# Designing a nanobody against a Corynebacterium antiporter subunit

The target is a putative subunit E of a monovalent cation/H+ antiporter from Corynebacterium, or possibly one domain of that protein.

Target sequence: MNTLIYIPWLIKEIVVSAVTLAFSALRPHTGFDPVVVAYPLRVRSQWQIFWFSTSITVTPGTLSLGLRAPKREGDPTILLVQAVHGADPREVVDGLADMEARLAPAVRGQELQLAEDYYRRVS

Starting nanobody (VHH, 116 residues): QVQLQESGGGLVQPGGSLRLSCAASGDISDYSTQGWYRQSPGKQRELVATIYDDGGTYHVYSVKGRFTISRENAKNAWYLQMNSLKPEDTGVYYCHARLSLLNSSWGQGTQVTVSS

Predicted complex (target, then binder):
Amino acid sequence: MNTLIYIPWLIKEIVVSAVTLAFSALRPHTGFDPVVVAYPLRVRSQWQIFWFSTSITVTPGTLSLGLRAPKREGDPTILLVQAVHGADPREVVDGLADMEARLAPAVRGQELQLAEDYYRRVS
Amino acid sequence: QVQLQESGGGLVQPGGSLRLSCAASGDISDYSTQGWYRQSPGKQRELVATIYDDGGTYHVYSVKGRFTISRENAKNAWYLQMNSLKPEDTGVYYCHARLSLLNSSWGQGTQVTVSS
């Protein structure tokens, strides 16, 4: 992990997300549409999973809810993530994939093993 | 937040090529990624390609080797060169720029139809 590159990027993520969330809360129609996504991790190391989960939770508007173990050998570990702006659940997933790729650039070339039922609305 | 406008879509025969362009209304230097998505009839919108701020790229497997994303920072524009087009590539293509997890911009979409 390249900490010197990742941490400044993460700080930018936190600040931009906080500002975005603050402006959303000030509008008469907030546009909140919360969703939980079953994000299929590409990182395998406990250290990388810890940093990714922590990064999500410290970023305003997203929260790591927990891990779901793989059903079969070779299946990805699932990280359950709640996002407050989930109008497009695939965009939420792709944003998480961007964060994972910045934490661990080696995963950048791996396709996500995304299930068809990867999200659930929180109404 | 920038506004995005796609161009270059149209009707093309199988095996043909198209080049999509996306122009941003402002500076994209603070954005972490630029990308292209597509939505095929009856399907959910899917990622096609991403270009990162360090110049690295990602293409989904179904288009790898056929599509190429590129970016022109001086013009705040990025492109999708689509070669060897197949009927399954038909759909509405959207450009996308991500500032953060919660803050991204979408274009209006441009129709690409691959039909004999």

The site spans two helical stretches of the target, W9 to T20 and R90 to R102, along with nearby residues such as T62 and R108. Numbering is sequential along each chain and follows no antibody scheme.

Every structure here, and every gain, loss or neutral effect, is a computational estimate rather than a measurement. Each variant makes one substitution in the parent sequence, meaning the best design so far, and is compared with it.

## CDR3 between the target's helices

Q: Does the L101F variant gain or lose affinity for the target?

A: It is predicted to lose affinity. Binder L101 packs against target G95, L96 and M99, and its backbone hydrogen-bonds to target E13. Phenylalanine keeps all of these except M99 and reaches target T62 and V92, while neighboring binder L102 shifts from target G61 toward T20 and H85. The rigid ring may be too bulky to fit without displacing the loop.

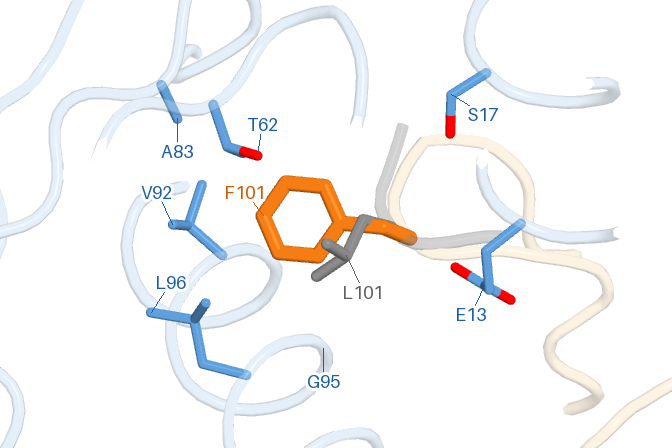
L101F near target E13, T62, V92, G95 and L96, with the old side chain gray, the new one orange and target residues blue. Throughout, dashed lines are the polar contacts of just the one model drawn; the text follows the consensus of the predictions, so the two can differ.

Q: Should I worry about L101Y, at the same position?

A: Yes, binding is predicted to worsen. Tyrosine keeps the backbone bond to target E13 but exchanges leucine's packing partners for T62 and V92, and binder L102 shifts as before. Both rings fare poorly, which suggests that shape matters more here than the added hydroxyl. Leucine stays.

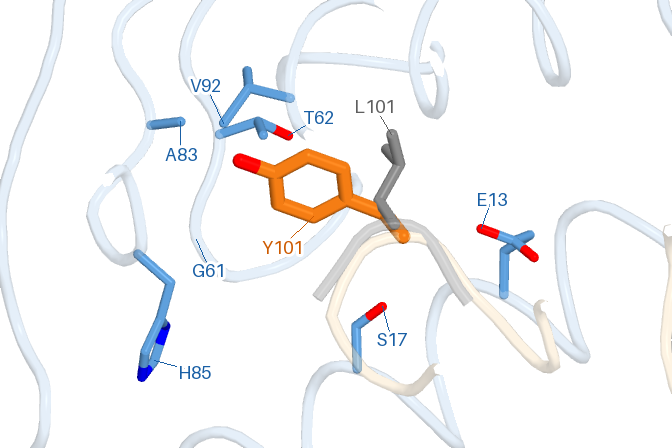
L101Y with target E13, T62, H85 and V92.

## CDR1 and CDR2 around target D98 and R108

Q: Judge T33Q, in CDR1: does binding drop?

A: No, predicted binding holds steady. Binder T33 only grazes target D98 and R102, and glutamine is just as loosely placed near D94 and D98. Contacts elsewhere come and go: binder Q44 gains a hydrogen bond to target Y119, for example, while binder S32 loses one to D98. With no net benefit, threonine stays.

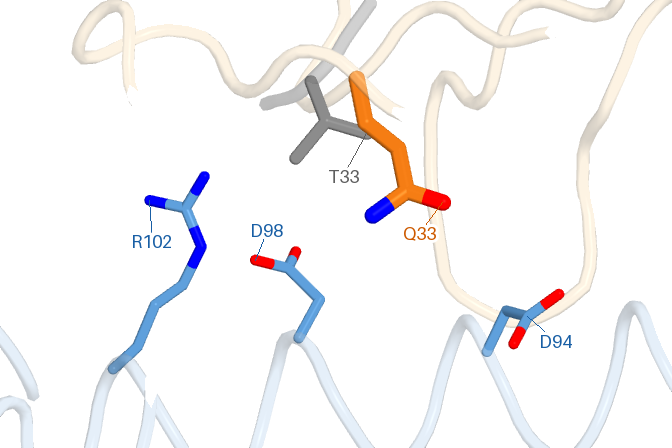
T33Q with target D94, D98 and R102.

Q: Does T33Y help or hurt?

A: It hurts, according to the prediction. Tyrosine packs on target D98, which threonine hardly reaches, but binder Y37 stops packing on target D94 and binder Y61 loses its backbone bond to target E111. A ring may disturb the nearby framework more than a flexible glutamine does, though the contacts do not settle the cause.

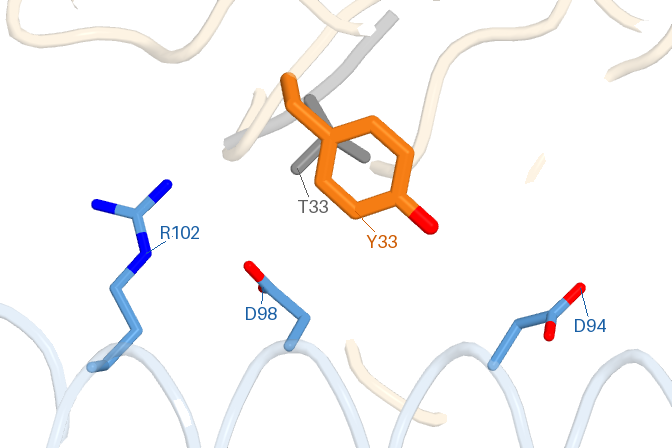
T33Y with target D94, D98 and R102.

Q: Does Y52S, in CDR2, gain or lose affinity?

A: Neither; computed affinity is about the same. Binder Y52 packs on target R108, whereas serine merely brushes R102 and R108. Binder S32 also loses its hydrogen bond to target D98. The ring seems to contribute little in this setting, but removing it brings no advantage, so it stays.

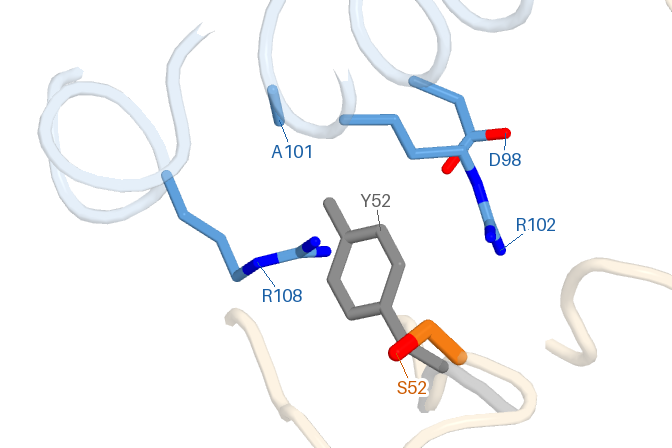
Y52S with target D98, A101, R102 and R108.

Q: Is G56Y, also in CDR2, cause for concern?

A: No, it is expected to enhance binding. Glycine has no side chain and scarcely meets target R108. Tyrosine packs against that arginine, with no other contacts changing. An aromatic face suits arginine's flat, positively charged end, which probably explains the gain. Y56 joins the parent sequence.

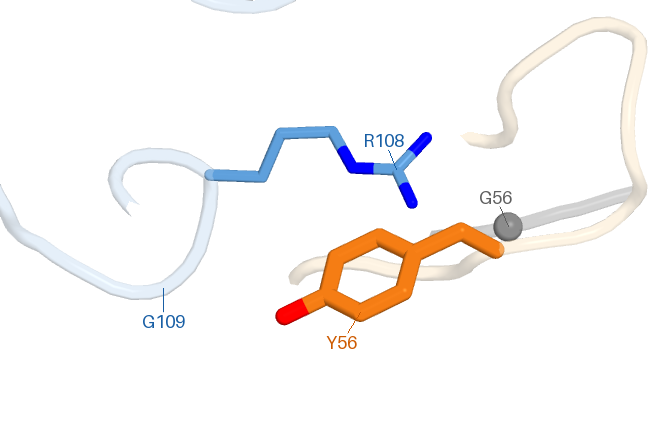
G56Y with target R108 and G109.

## The CDR3 stretch from R98 to S100

Q: Judge S100E: does binding drop?

A: Yes, predicted binding drops. Binder S100 rests on target V16. Glutamate extends the packing to target E13 and S17 and hydrogen-bonds to S17, but it also brings a negative charge close to E13. Repulsion between the glutamates likely outweighs the added contacts, and the substitution is discarded.

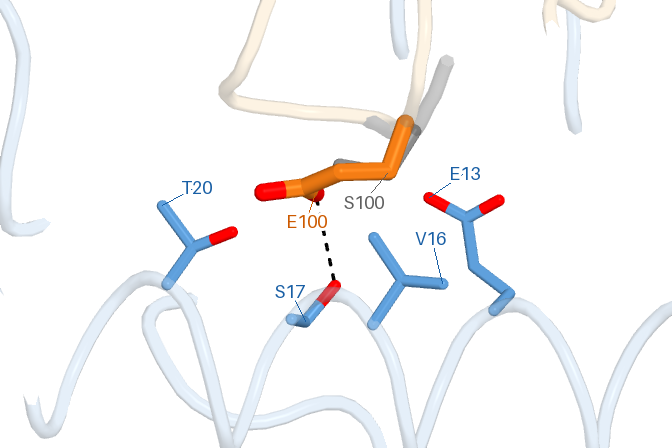
S100E with target E13, V16, S17 and T20.

Q: Does R98G help or hurt?

A: It hurts badly in the prediction. In the parent sequence, binder R98 forms a salt bridge with target E91 and lies along D94, G95 and D98. A long, positive side chain complements this acidic helix face. With glycine, the complex cannot be placed reliably, so no new contacts can be described. Both the missing side chain and a floppier loop could contribute.

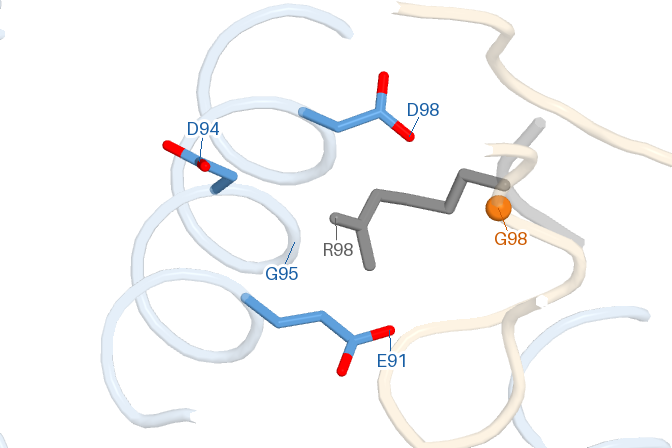
R98G with target E91, D94, G95 and D98.

Q: Does the L99I variant gain or lose affinity?

A: Neither; modelled affinity is essentially unchanged. Isoleucine preserves the backbone hydrogen bond from binder position 99 to target K12 but gives up leucine's packing on V16. That packing appears to be a minor contribution. The parent sequence keeps leucine.

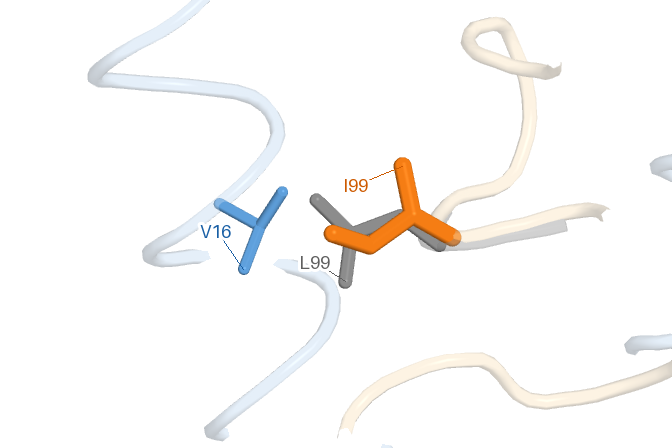
L99I with target V16.

## Positions facing target W9, R108 and V16

Q: Should I worry about S32Y, in CDR1?

A: Yes, binding is expected to weaken. In the current parent sequence, binder S32 hydrogen-bonds to target W9, K12 and D98, and makes a backbone bond to R102. Tyrosine replaces this network with packing on W9 and D98. Although binder R98 gains a salt bridge to target D98, the result suggests that this spot needs a compact polar group.

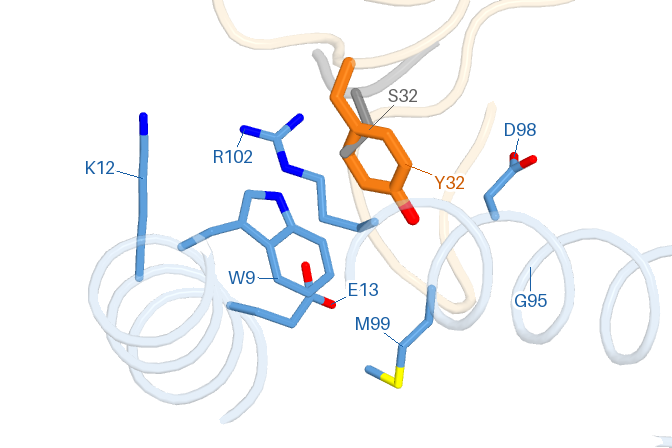
S32Y with target W9, K12, D98 and R102.

Q: Judge Y56Q: does binding drop?

A: Yes, predicted binding falls sharply. Glutamine hydrogen-bonds to target R108 where tyrosine packs against it, and binder Y52 loses its packing on target A101. An exposed hydrogen bond competes with water and may be a poor replacement for a broad ring surface. Tyrosine outperforms both glycine and glutamine here, and it stays.

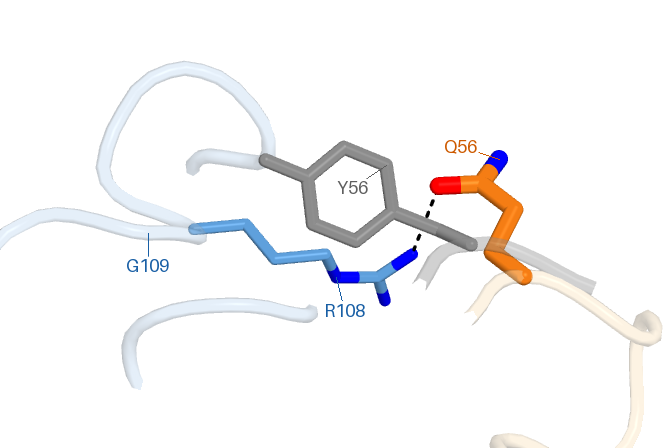
Y56Q with target R108 and G109.

Q: Does S100G help or hurt?

A: Neither, as modelled. Serine's packing on target V16 dwindles to a glancing approach to E13 and V16, and binder L102 loses contact with target G61. Taken with S100E, this suggests that the position tolerates losing its side chain better than acquiring a longer, acidic one. Serine is retained.

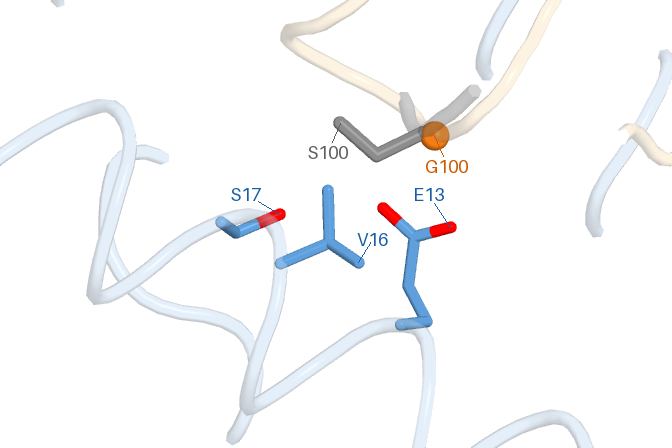
S100G with target E13, V16 and S17.

Q: Does the S32N variant gain or lose affinity?

A: It is predicted to gain affinity. Asparagine keeps serine's hydrogen bonds to target W9, K12 and D98 and the backbone bond to R102. It adds a hydrogen bond to E13 and packs on W9. Its amide both donates and accepts hydrogen bonds, and seems to reach farther than serine without disrupting the network as tyrosine does. N32 enters the parent sequence.

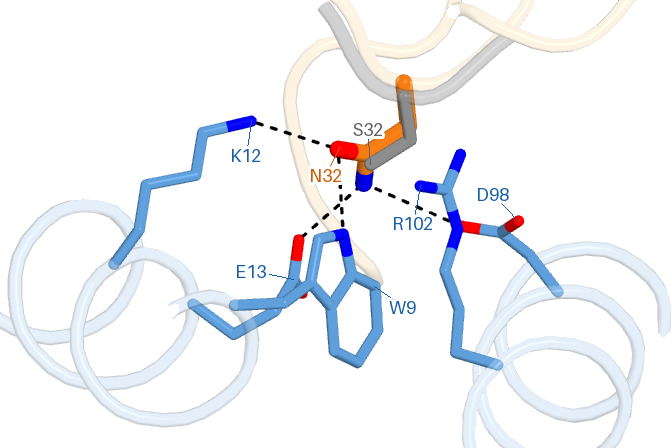
S32N with target W9, K12, E13, D98 and R102.

## CDR3 around target G95 and T62

Q: Is L101I cause for concern?

A: No, it leaves predicted binding about where it is. Binder L101 now packs on target T62, G95 and M99. Isoleucine exchanges M99 for L96 and retains the backbone bond to E13. Losing M99 is therefore unlikely to be the whole explanation for the aromatic variants' results; the pocket seems to prefer an aliphatic side chain of this size. Leucine stays.

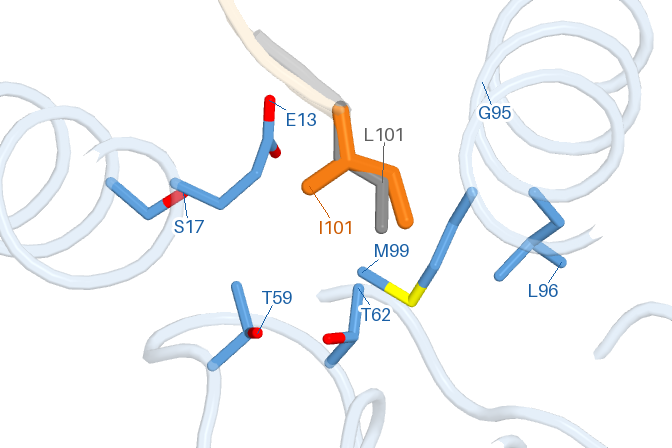
L101I with target E13, T62, G95, L96 and M99.

Q: Judge R98N: does binding drop?

A: Yes, computed binding drops. In this parent sequence, binder R98 packs on target G95 and D98, while the shorter asparagine makes no lasting contact. Binder Y52 also moves from target A101 and R108 to D98, and binder Y58 leaves target G109. Arginine has no salt bridge to lose this time, so its reach may matter as well as its charge.

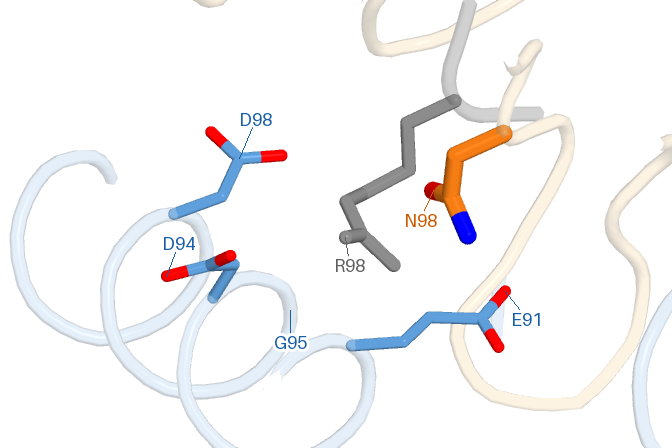
R98N with target E91, D94, G95 and D98.

Q: Does L102V help or hurt?

A: It is predicted to help. Binder L102 packs on target G61 and T62, whereas valine sits against S17 and T20 on the helix. Binder S100 gains a hydrogen bond to target S17. At target E91, binder H96 adds packing and binder W106 loses a hydrogen bond. The smaller side chain may let CDR3 settle more snugly against the helix. V102 is carried forward.

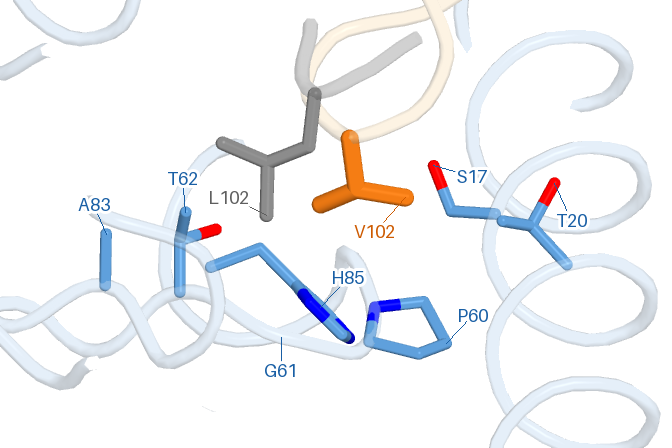
L102V with target S17, T20, G61 and T62.

## CDR1 beside target W9, K12 and E13

Q: Does the N32G variant gain or lose affinity?

A: It loses affinity in the prediction. Glycine retains the backbone bond to target R102 but gives up asparagine's hydrogen bonds to W9, K12 and E13 and its packing on W9 and R102. Binder D30 also loses its backbone bond to target K12. Like S32Y, this points to the polar side-chain network as the source of the position's value. Asparagine stays.

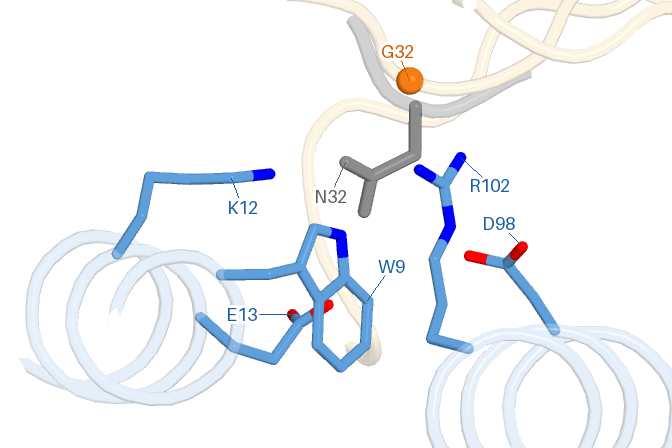
N32G with target W9, K12, E13, D98 and R102.

## What this target wants from a binder

The best design combines G56Y, S32N and L102V. It is predicted to bind far better than the starting nanobody, with a confidently modelled interface.

Final sequence: QVQLQESGGGLVQPGGSLRLSCAASGDISDYNTQGWYRQSPGKQRELVATIYDDGYTYHVYSVKGRFTISRENAKNAWYLQMNSLKPEDTGVYYCHARLSLVNSSWGQGTQVTVSS

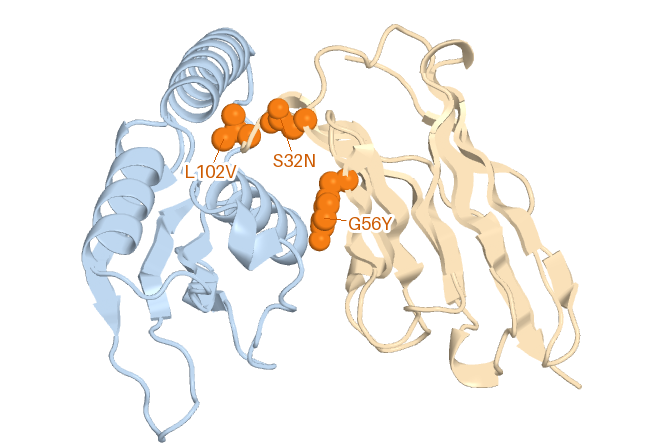
The final complex, with the target pale blue, the binder pale orange and side chains that differ from the start shown as orange spheres.

The predictions favor a compact amide at binder position 32, bonding to target W9, K12 and E13, and an aromatic ring at 56 against target R108. In CDR3 they favor arginine at 98 along the acidic helix face, leucine or isoleucine at 101 by target T62 and G95, and the smaller valine at 102 against target S17 and T20.

Other modelled contacts go untested by substitution. Binder R45, D53 and D54 form salt bridges with target D88, R102 and R108, respectively. Binder Y37 hydrogen-bonds to target D94, and binder H96 and S104 to target E91.

Binder positions 33, 52, 99 and 100 each tolerate a change without a predicted gain. The predictions argue against aromatic rings at 32, 33 and 101, glycine at 32, glutamine at 56, shortening the arginine at 98, and placing a negative charge at 100 beside target E13.